# Mutating a nanobody against the Shiga toxin A subunit

The target is the Shiga toxin A subunit from Rouxiella aceris, possibly a single domain of it.

Target sequence: MKIMMILFLTGISFNSLAVKNSPCAVVGSADIDLMHAMRYDWGTNDDQDIIKSKTKITLIDNQPVSKLLAEQMAKKAIENLDYDDFEGMKNAFMEYNPRNLIVRYSFVNKEGKENILIGSSIVNDEECSVTFNGYITVKREF

Starting nanobody, numbered sequentially along the chain: DVQLQESGGGLVQAGGSLRLSCAASGSISRFLLVGWWRQAPGKEREFVARISRRGGTKLADSVKGRFTISIDSAENTLALQMNRLKPEDTAVYYCFAFRPRAYWGQGTQVTVSS

Here is the predicted structure of the unmutated complex.
Amino acid sequence: MKIMMILFLTGISFNSLAVKNSPCAVVGSADIDLMHAMRYDWGTNDDQDIIKSKTKITLIDNQPVSKLLAEQMAKKAIENLDYDDFEGMKNAFMEYNPRNLIVRYSFVNKEGKENILIGSSIVNDEECSVTFNGYITVKREF
Amino acid sequence: DVQLQESGGGLVQAGGSLRLSCAASGSISRFLLVGWWRQAPGKEREFVARISRRGGTKLADSVKGRFTISIDSAENTLALQMNRLKPEDTAVYYCFAFRPRAYWGQGTQVTVSS
């Protein structure tokens, strides 16, 4: 298991996928969505006590978004937006080399207590978090 | 990340007009949908108007014929022209954008006095 894979961009010139060259493409920005979940799904303000410098991030999986996954995400988005172009929505979820990242976050608060969550977040070459697909609570101490 | 900033709100007499603007930190033409939602005191946030990337518009029945939504690509802004305002249009108006991630502005107050 890799703890965190951050590719150094300085001093290296590659013709690489844009996903590889973006800080977001390695681990995404699911921390924002996970902290939002702690606040609004759990009904707490305890996300404010998280010490960001102690947050540990582990990329578990990185898969290209399939047409079926894009279709699934598009159906969910349409029911909330009254949007009349399903094919356009599906194609938008396929734009810019989208990847589904499965990321494990360890959040530590000021008391030294730990929450561990695993989140699914879609990223692409343009966005660090296109869609948050949800999370699993592995450990909760606050 | 995309930031949205509304402007143009204020106090206006019934029958008057206001023009709201929403500036986006990223290219507004890349969103699938941009629009306006509003929230009156004690009510849930409700849809007002949206425009899709293909240019299709939709307005809530309560504002049809009075409100017009548009995009100024040169200024990278979304606009809501509000005419013949009524006291029931009083609300905080939020800019909304979708790409497919949803983005919301902080809101601008519109108050319509009788």

Every structure and binding outcome here is computed, and none has been measured.

## Step 1: Arg101His

Arg101His, in the binder's CDR3, is predicted to leave binding about as tight as before. Neither version has a reliably modelled position on the target, so there are no contacts to compare. The starting design stays.

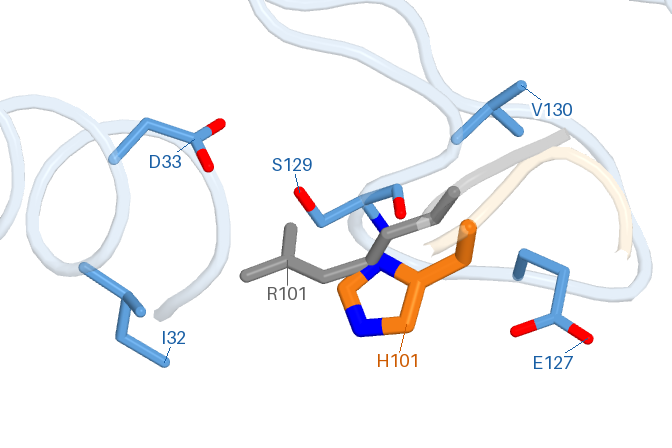
Arg101His, with the old side chain gray, the new one orange, and target residues including Glu127, Ser129 and Val130 blue. Each close-up shows one of several predicted models, with close polar atoms joined by dashes; a bond that most other predictions lack is treated as absent in the text.

## Step 2: Phe96Tyr + Pro100Lys

The CDR3 variant Phe96Tyr + Pro100Lys is a worse predicted binder than the starting design. It adds a hydroxyl and trades a rigid proline for a flexible, charged residue, but no trustworthy complex emerges to explain the loss. Both mutations are dropped.

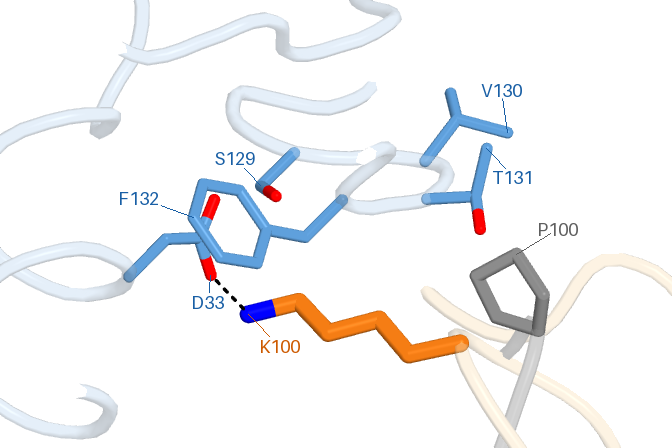
Pro100Lys, with the old binder laid onto the new pose, near target Ser129, Val130 and Phe132.

## Step 3: Pro100Ala

Should the binder carry Pro100Ala, its affinity is expected to hold steady. Alanine removes proline's constraint on the CDR3 backbone, yet the binder's placement remains uncertain. The starting design stays.

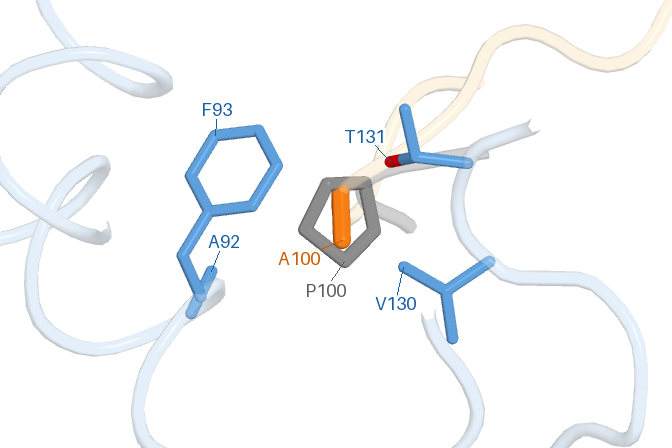
Pro100Ala near target Ala92, Phe93, Val130 and Thr131.

## Step 4: Ser52Thr + Phe98Arg

Ser52Thr + Phe98Arg brings a predicted affinity gain, and a well-defined complex appears. In CDR2, Thr52 rests against the target's Tyr83 and Asp84 and hydrogen-bonds to Asp84. In CDR3, Arg98 lies against the target's Ala77 and Met89.

Arginine's long stem can cover nonpolar residues, and its charge may suit this acidic region, though this step cannot separate the two mutations. Both are carried forward.

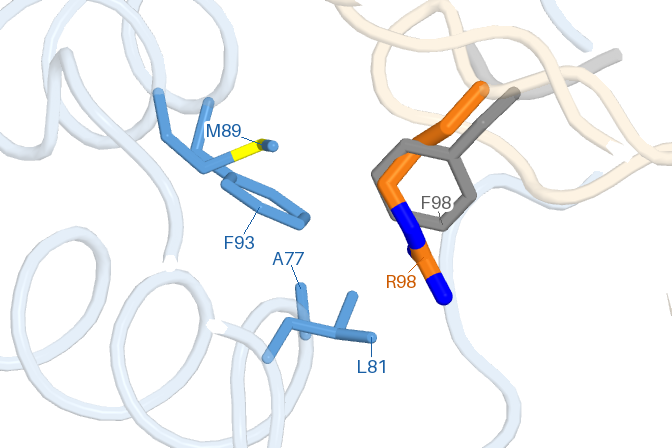
Phe98Arg near target Ala77, Leu81, Met89 and Phe93.

## Step 5: Leu32Ala + Arg99Ser

Leu32Ala + Arg99Ser is predicted to bind less tightly than the best design so far. Leu32, in CDR1, sits against the target's Met89 and Ala92 and hydrogen-bonds through its backbone to Tyr83, while Arg99, in CDR3, only grazes target Glu127. The variant has no dependable placement, perhaps through lost hydrophobic surface or lost positive charge, and is dropped.

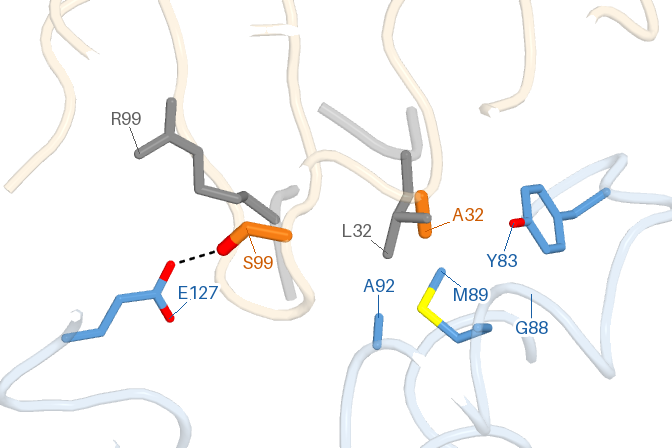
Leu32Ala + Arg99Ser near target Tyr83, Met89, Ala92 and Glu127.

## Step 6: Lys58Phe + Tyr103Leu

The Lys58Phe + Tyr103Leu variant is a far worse predicted binder than the best design so far. Beforehand, Lys58 in CDR2 contacts target Asp82, and Tyr103 in CDR3 hydrogen-bonds to target Glu127. Afterwards, the complex is poorly defined. Both mutations offer nonpolar side chains to acidic partners, a plausible mismatch, and neither is kept.

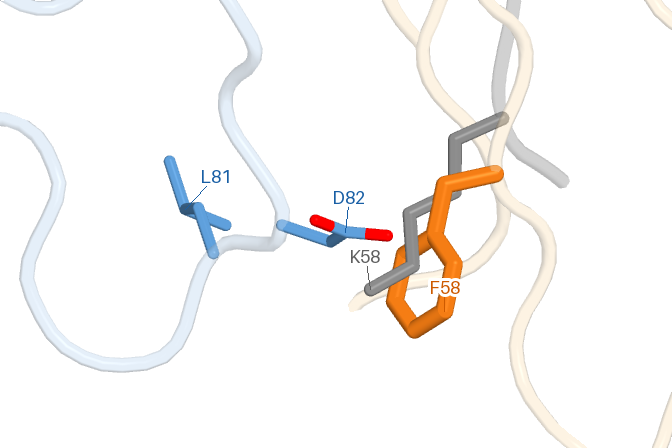
Lys58Phe near target Leu81 and Asp82.

## Step 7: Arg54Pro + Arg101Glu

With Arg54Pro + Arg101Glu, affinity is expected to fall sharply. Arg54, in CDR2, forms a salt bridge with target Asp85. The binder's Arg101 lies along target Ser129 and Val130 and hydrogen-bonds to the Ser129 backbone. Proline cannot make that bridge, and glutamate may be repelled by the acidic surface. The variant finds no clear position and is discarded.

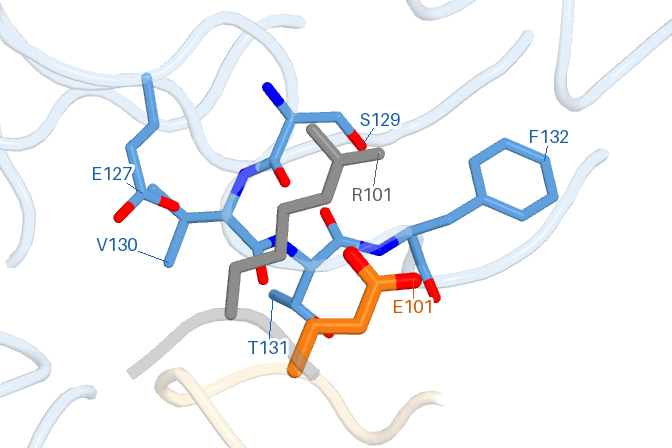
Arg101Glu near target Glu127, Ser129 and Val130.

## Step 8: Arg99Lys

Arg99Lys registers as a predicted affinity gain. Like arginine, lysine at this CDR3 position only brushes target Glu127, so the local contact does not explain it. The benefit may be indirect: in CDR2, Arg54 now also meets target Asp84, and Lys58 reaches target Leu81. Lys99 is carried forward.

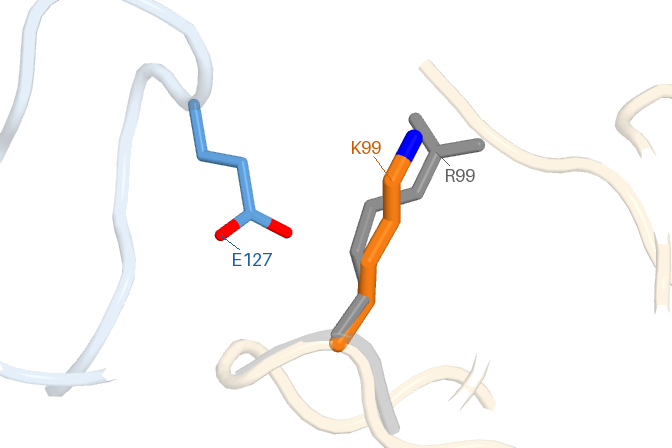
Arg99Lys near target Glu127.

## Step 9: Thr52Asp + Arg54Tyr

Thr52Asp + Arg54Tyr leaves predicted binding about as tight as in the best design so far. In CDR2, Asp52 keeps contact with target Tyr83 but loses the hydrogen bond to Asp84. Tyr54 merely skims target Asp85 and Gly88, with no salt bridge.

The binder also loses Leu32's backbone bond to target Tyr83 and the contacts of Phe47 and Arg50 with target Leu81. In return, its Arg30 forms a salt bridge with target Glu126, and its Leu32 settles against target Tyr83 and Gly88. These changes may offset one another. The pair is not adopted.

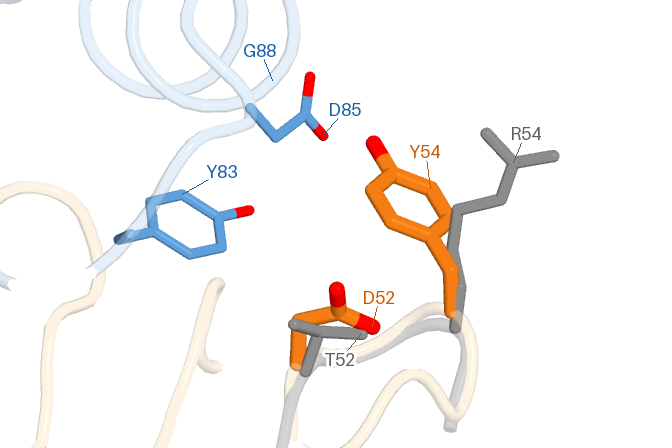
Thr52Asp + Arg54Tyr, with the old binder laid onto the new pose, near target Tyr83, Asp85 and Gly88.

## Step 10: Arg54His + Arg101Ile

The Arg54His + Arg101Ile variant is modelled as a far worse binder than the best design so far. Mostly neutral histidine is a poor substitute in the salt bridge to target Asp85, and isoleucine's side chain cannot hydrogen-bond to target Ser129. The placement becomes uncertain, and both are dropped. Since step 9 tolerates losing Arg54, suspicion leans toward position 101, without proof.

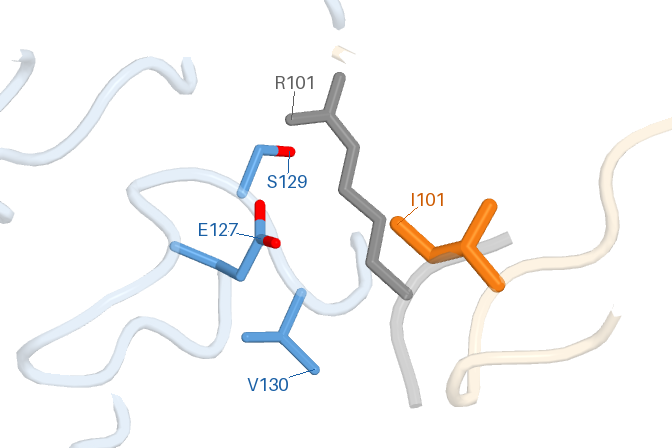
Arg101Ile near target Glu127, Ser129 and Val130.

## Step 11: Pro100His

Should the binder carry Pro100His, its computed affinity falls. Pro100 nestles against the target's Ala92, Phe93 and Val130. Histidine keeps the latter two and adds hydrogen bonds to target Glu127 and the Val130 backbone. The binder's Arg53 gains a salt bridge to target Asp85, and its Leu32 shifts from target Ala92 to Tyr83 and Gly88.

However, framework residues Trp37 and Phe47 both leave target Leu81. The larger ring may displace the binder, costing more in hydrophobic contact than the new bonds repay. Proline stays.

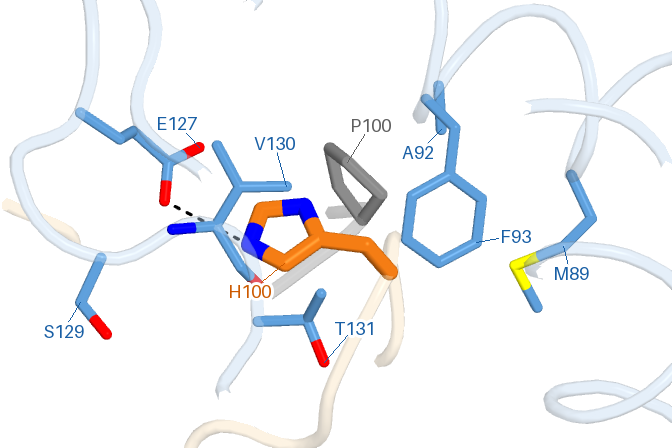
Pro100His near target Ala92, Phe93, Glu127 and Val130.

## Step 12: Leu32Phe + Arg101Lys

Leu32Phe + Arg101Lys brings a large predicted affinity loss, with no convincing complex. Phenylalanine may crowd leucine's place against target Met89 and Ala92. Lysine keeps the charge but lacks arginine's reach and flat guanidinium group, which may matter at target Ser129 and Val130. Either could be responsible, and neither is kept.

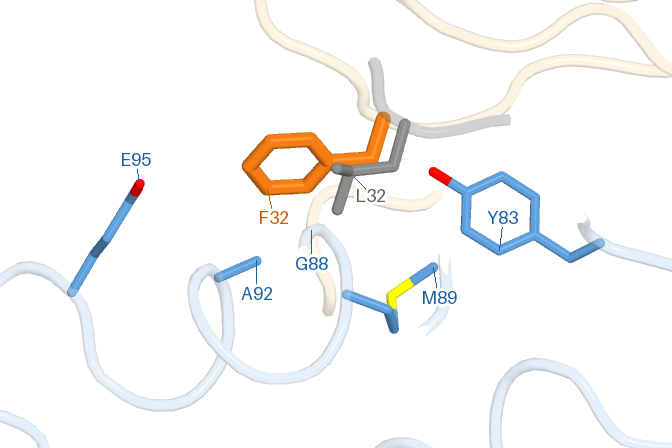
Leu32Phe near target Tyr83, Gly88, Met89 and Ala92.

## Step 13: Thr52Ala

Thr52Ala is predicted to leave the binder holding the target far less tightly. Alanine still touches target Tyr83 but has no hydroxyl for Asp84. The binder's Leu32 loses its backbone bond to target Tyr83, and its Phe47 and Arg50 lose target Leu81. New salt bridges from binder Arg30 and Lys58 to target Glu126 and Asp82 do not compensate, nor does binder Phe96 meeting target Leu81.

The hydroxyl probably helps, but step 9 loses the same bonds with little net effect, so contacts only partly explain the drop. Threonine stays.

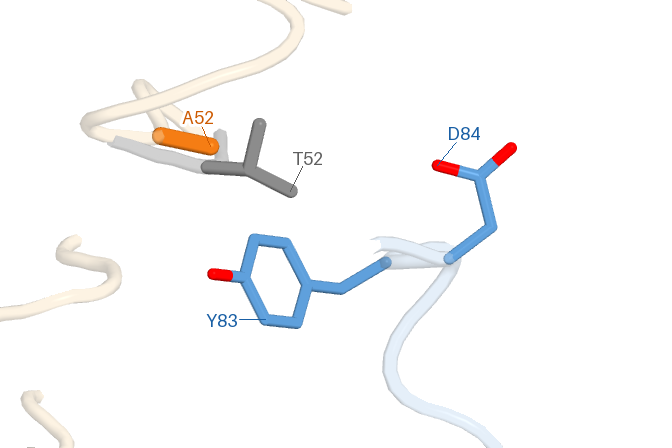
Thr52Ala near target Tyr83 and Asp84.

## Step 14: Arg50Gln

The Arg50Gln variant is a far worse predicted binder than the best design so far. Arg50, in CDR2, hydrogen-bonds to the backbone of target Leu81 and Asp82. With shorter, uncharged glutamine, the binder can no longer be placed reliably, which suggests that this arginine is an anchor. It stays.

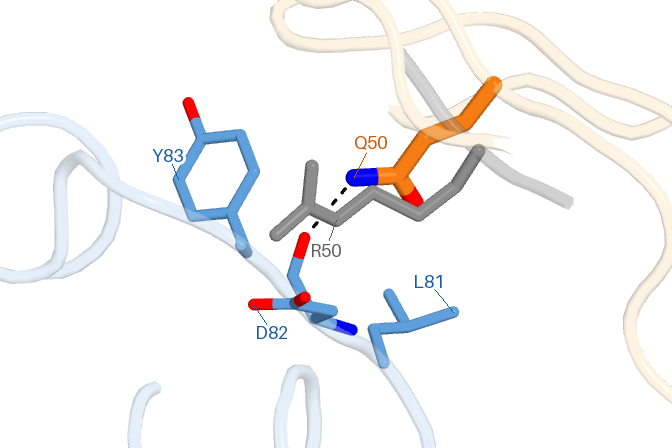
Arg50Gln near target Leu81, Asp82 and Tyr83.

## Step 15: Thr52Ser + Lys58Ser

With Thr52Ser + Lys58Ser, affinity is expected to rise. Ser52, the original residue, preserves the contact with target Tyr83 and the hydrogen bond to Asp84, so threonine's methyl group seems dispensable. Lys58 lies against target Leu81 and Asp82 and bonds to the Asn80 backbone, whereas Ser58 hardly reaches Asp82. The binder's Arg50 also loses its bond to target Leu81. These thinner contacts do not explain the gain. Both serines are carried forward.

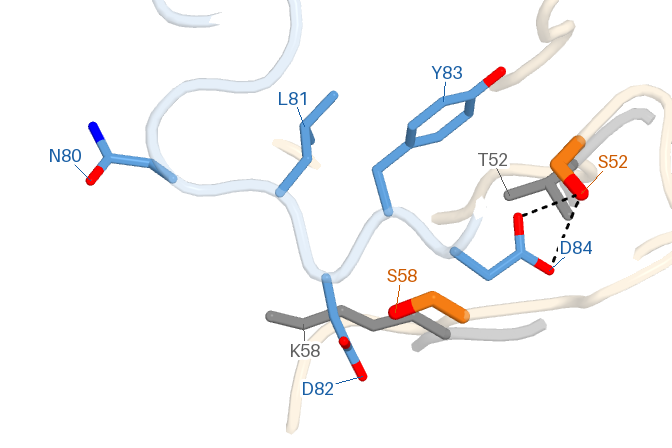
Thr52Ser + Lys58Ser near target Asn80 through Asp84.

## Step 16: Arg98Phe + Arg101Asp

Arg98Phe + Arg101Asp registers as a large predicted affinity loss. It removes the arginine lying against target Ala77 and Met89, and the one engaging target Glu127, Ser129 and Val130. CDR3 becomes much less positive beside an acidic surface, which may be why no clear binding position survives. Both arginines stay.

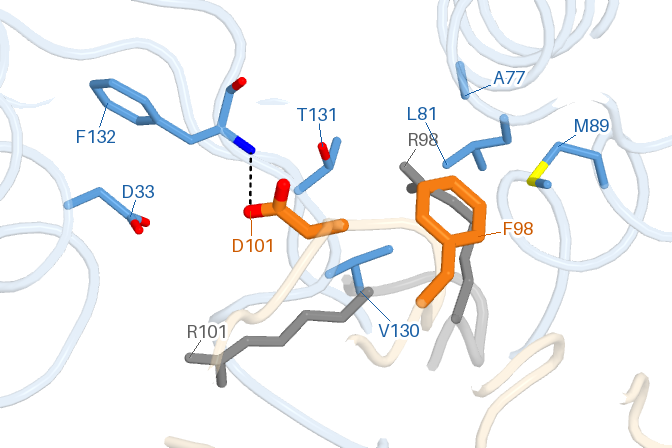
Arg98Phe + Arg101Asp near target Ala77, Leu81, Met89 and Val130.

## Step 17: Pro100Ala

Pro100Ala is predicted to make the best design so far bind more tightly. Alanine gives up target Ala92, as does the binder's Leu32, but keeps target Phe93 and Val130. Its backbone, which has the NH that proline lacks, now hydrogen-bonds to target Glu127. The binder's Arg50 and Lys99 gain salt bridges to target Asp84 and Glu126 respectively, and its Arg101 bonds to the backbone of target Glu127.

Alanine is kept. The same mutation makes no clear difference in step 3, so its benefit probably depends on an interface already being in place.

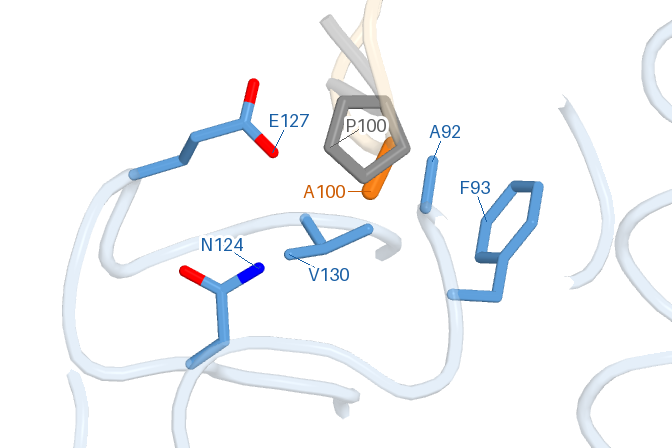
Pro100Ala near target Ala92, Phe93, Glu127 and Val130.

## What this target wants from a binder

The best design overall carries Lys58Ser + Phe98Arg + Arg99Lys + Pro100Ala. It has a confidently modelled interface and is predicted to bind far better than the start.

Final sequence: DVQLQESGGGLVQAGGSLRLSCAASGSISRFLLVGWWRQAPGKEREFVARISRRGGTSLADSVKGRFTISIDSAENTLALQMNRLKPEDTAVYYCFARKARAYWGQGTQVTVSS

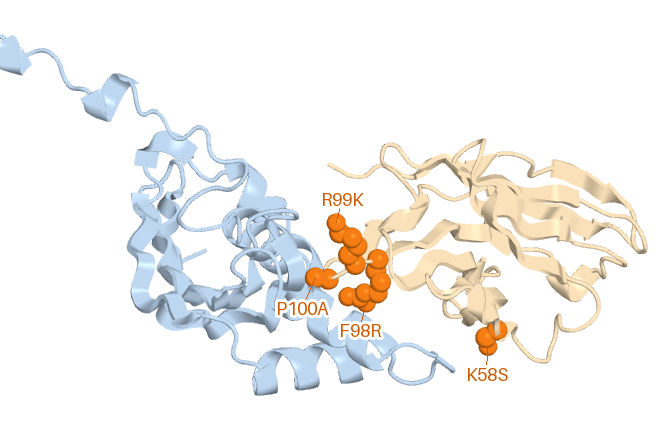
The whole final complex, with the target pale blue, the binder pale orange and side chains that differ from the start as orange spheres.

The predictions favor positive charge and hydrogen-bond donors facing two acidic stretches of the target. Along target Asp82 to Asp85, the binder uses a long, basic Arg50, a small hydroxyl side chain at 52, and Arg54, which is replaceable in at least one pairing. Along target Glu126 to Val130, it uses Lys99, Arg101 and Tyr103, with alanine at 100 supplying a small side chain and a free backbone NH.

They also favor covering the target's nonpolar residues: binder Trp37 and Phe47 on target Leu81, binder Leu33 on target Tyr83, and binder Leu32 and Arg98 on target Met89. Binder position 58 can be small and polar.

The clearest mutations to avoid are Arg50Gln, Thr52Ala and, less severely, Pro100His. Once the interface forms, every variant replacing Arg101 fares far worse, even with lysine, although each also carries another mutation. The same caveat applies to resizing Leu32 and to making binder positions 58 and 103 nonpolar. Extra polar bonds do not by themselves ensure better predicted binding, so weigh each against the contacts lost elsewhere.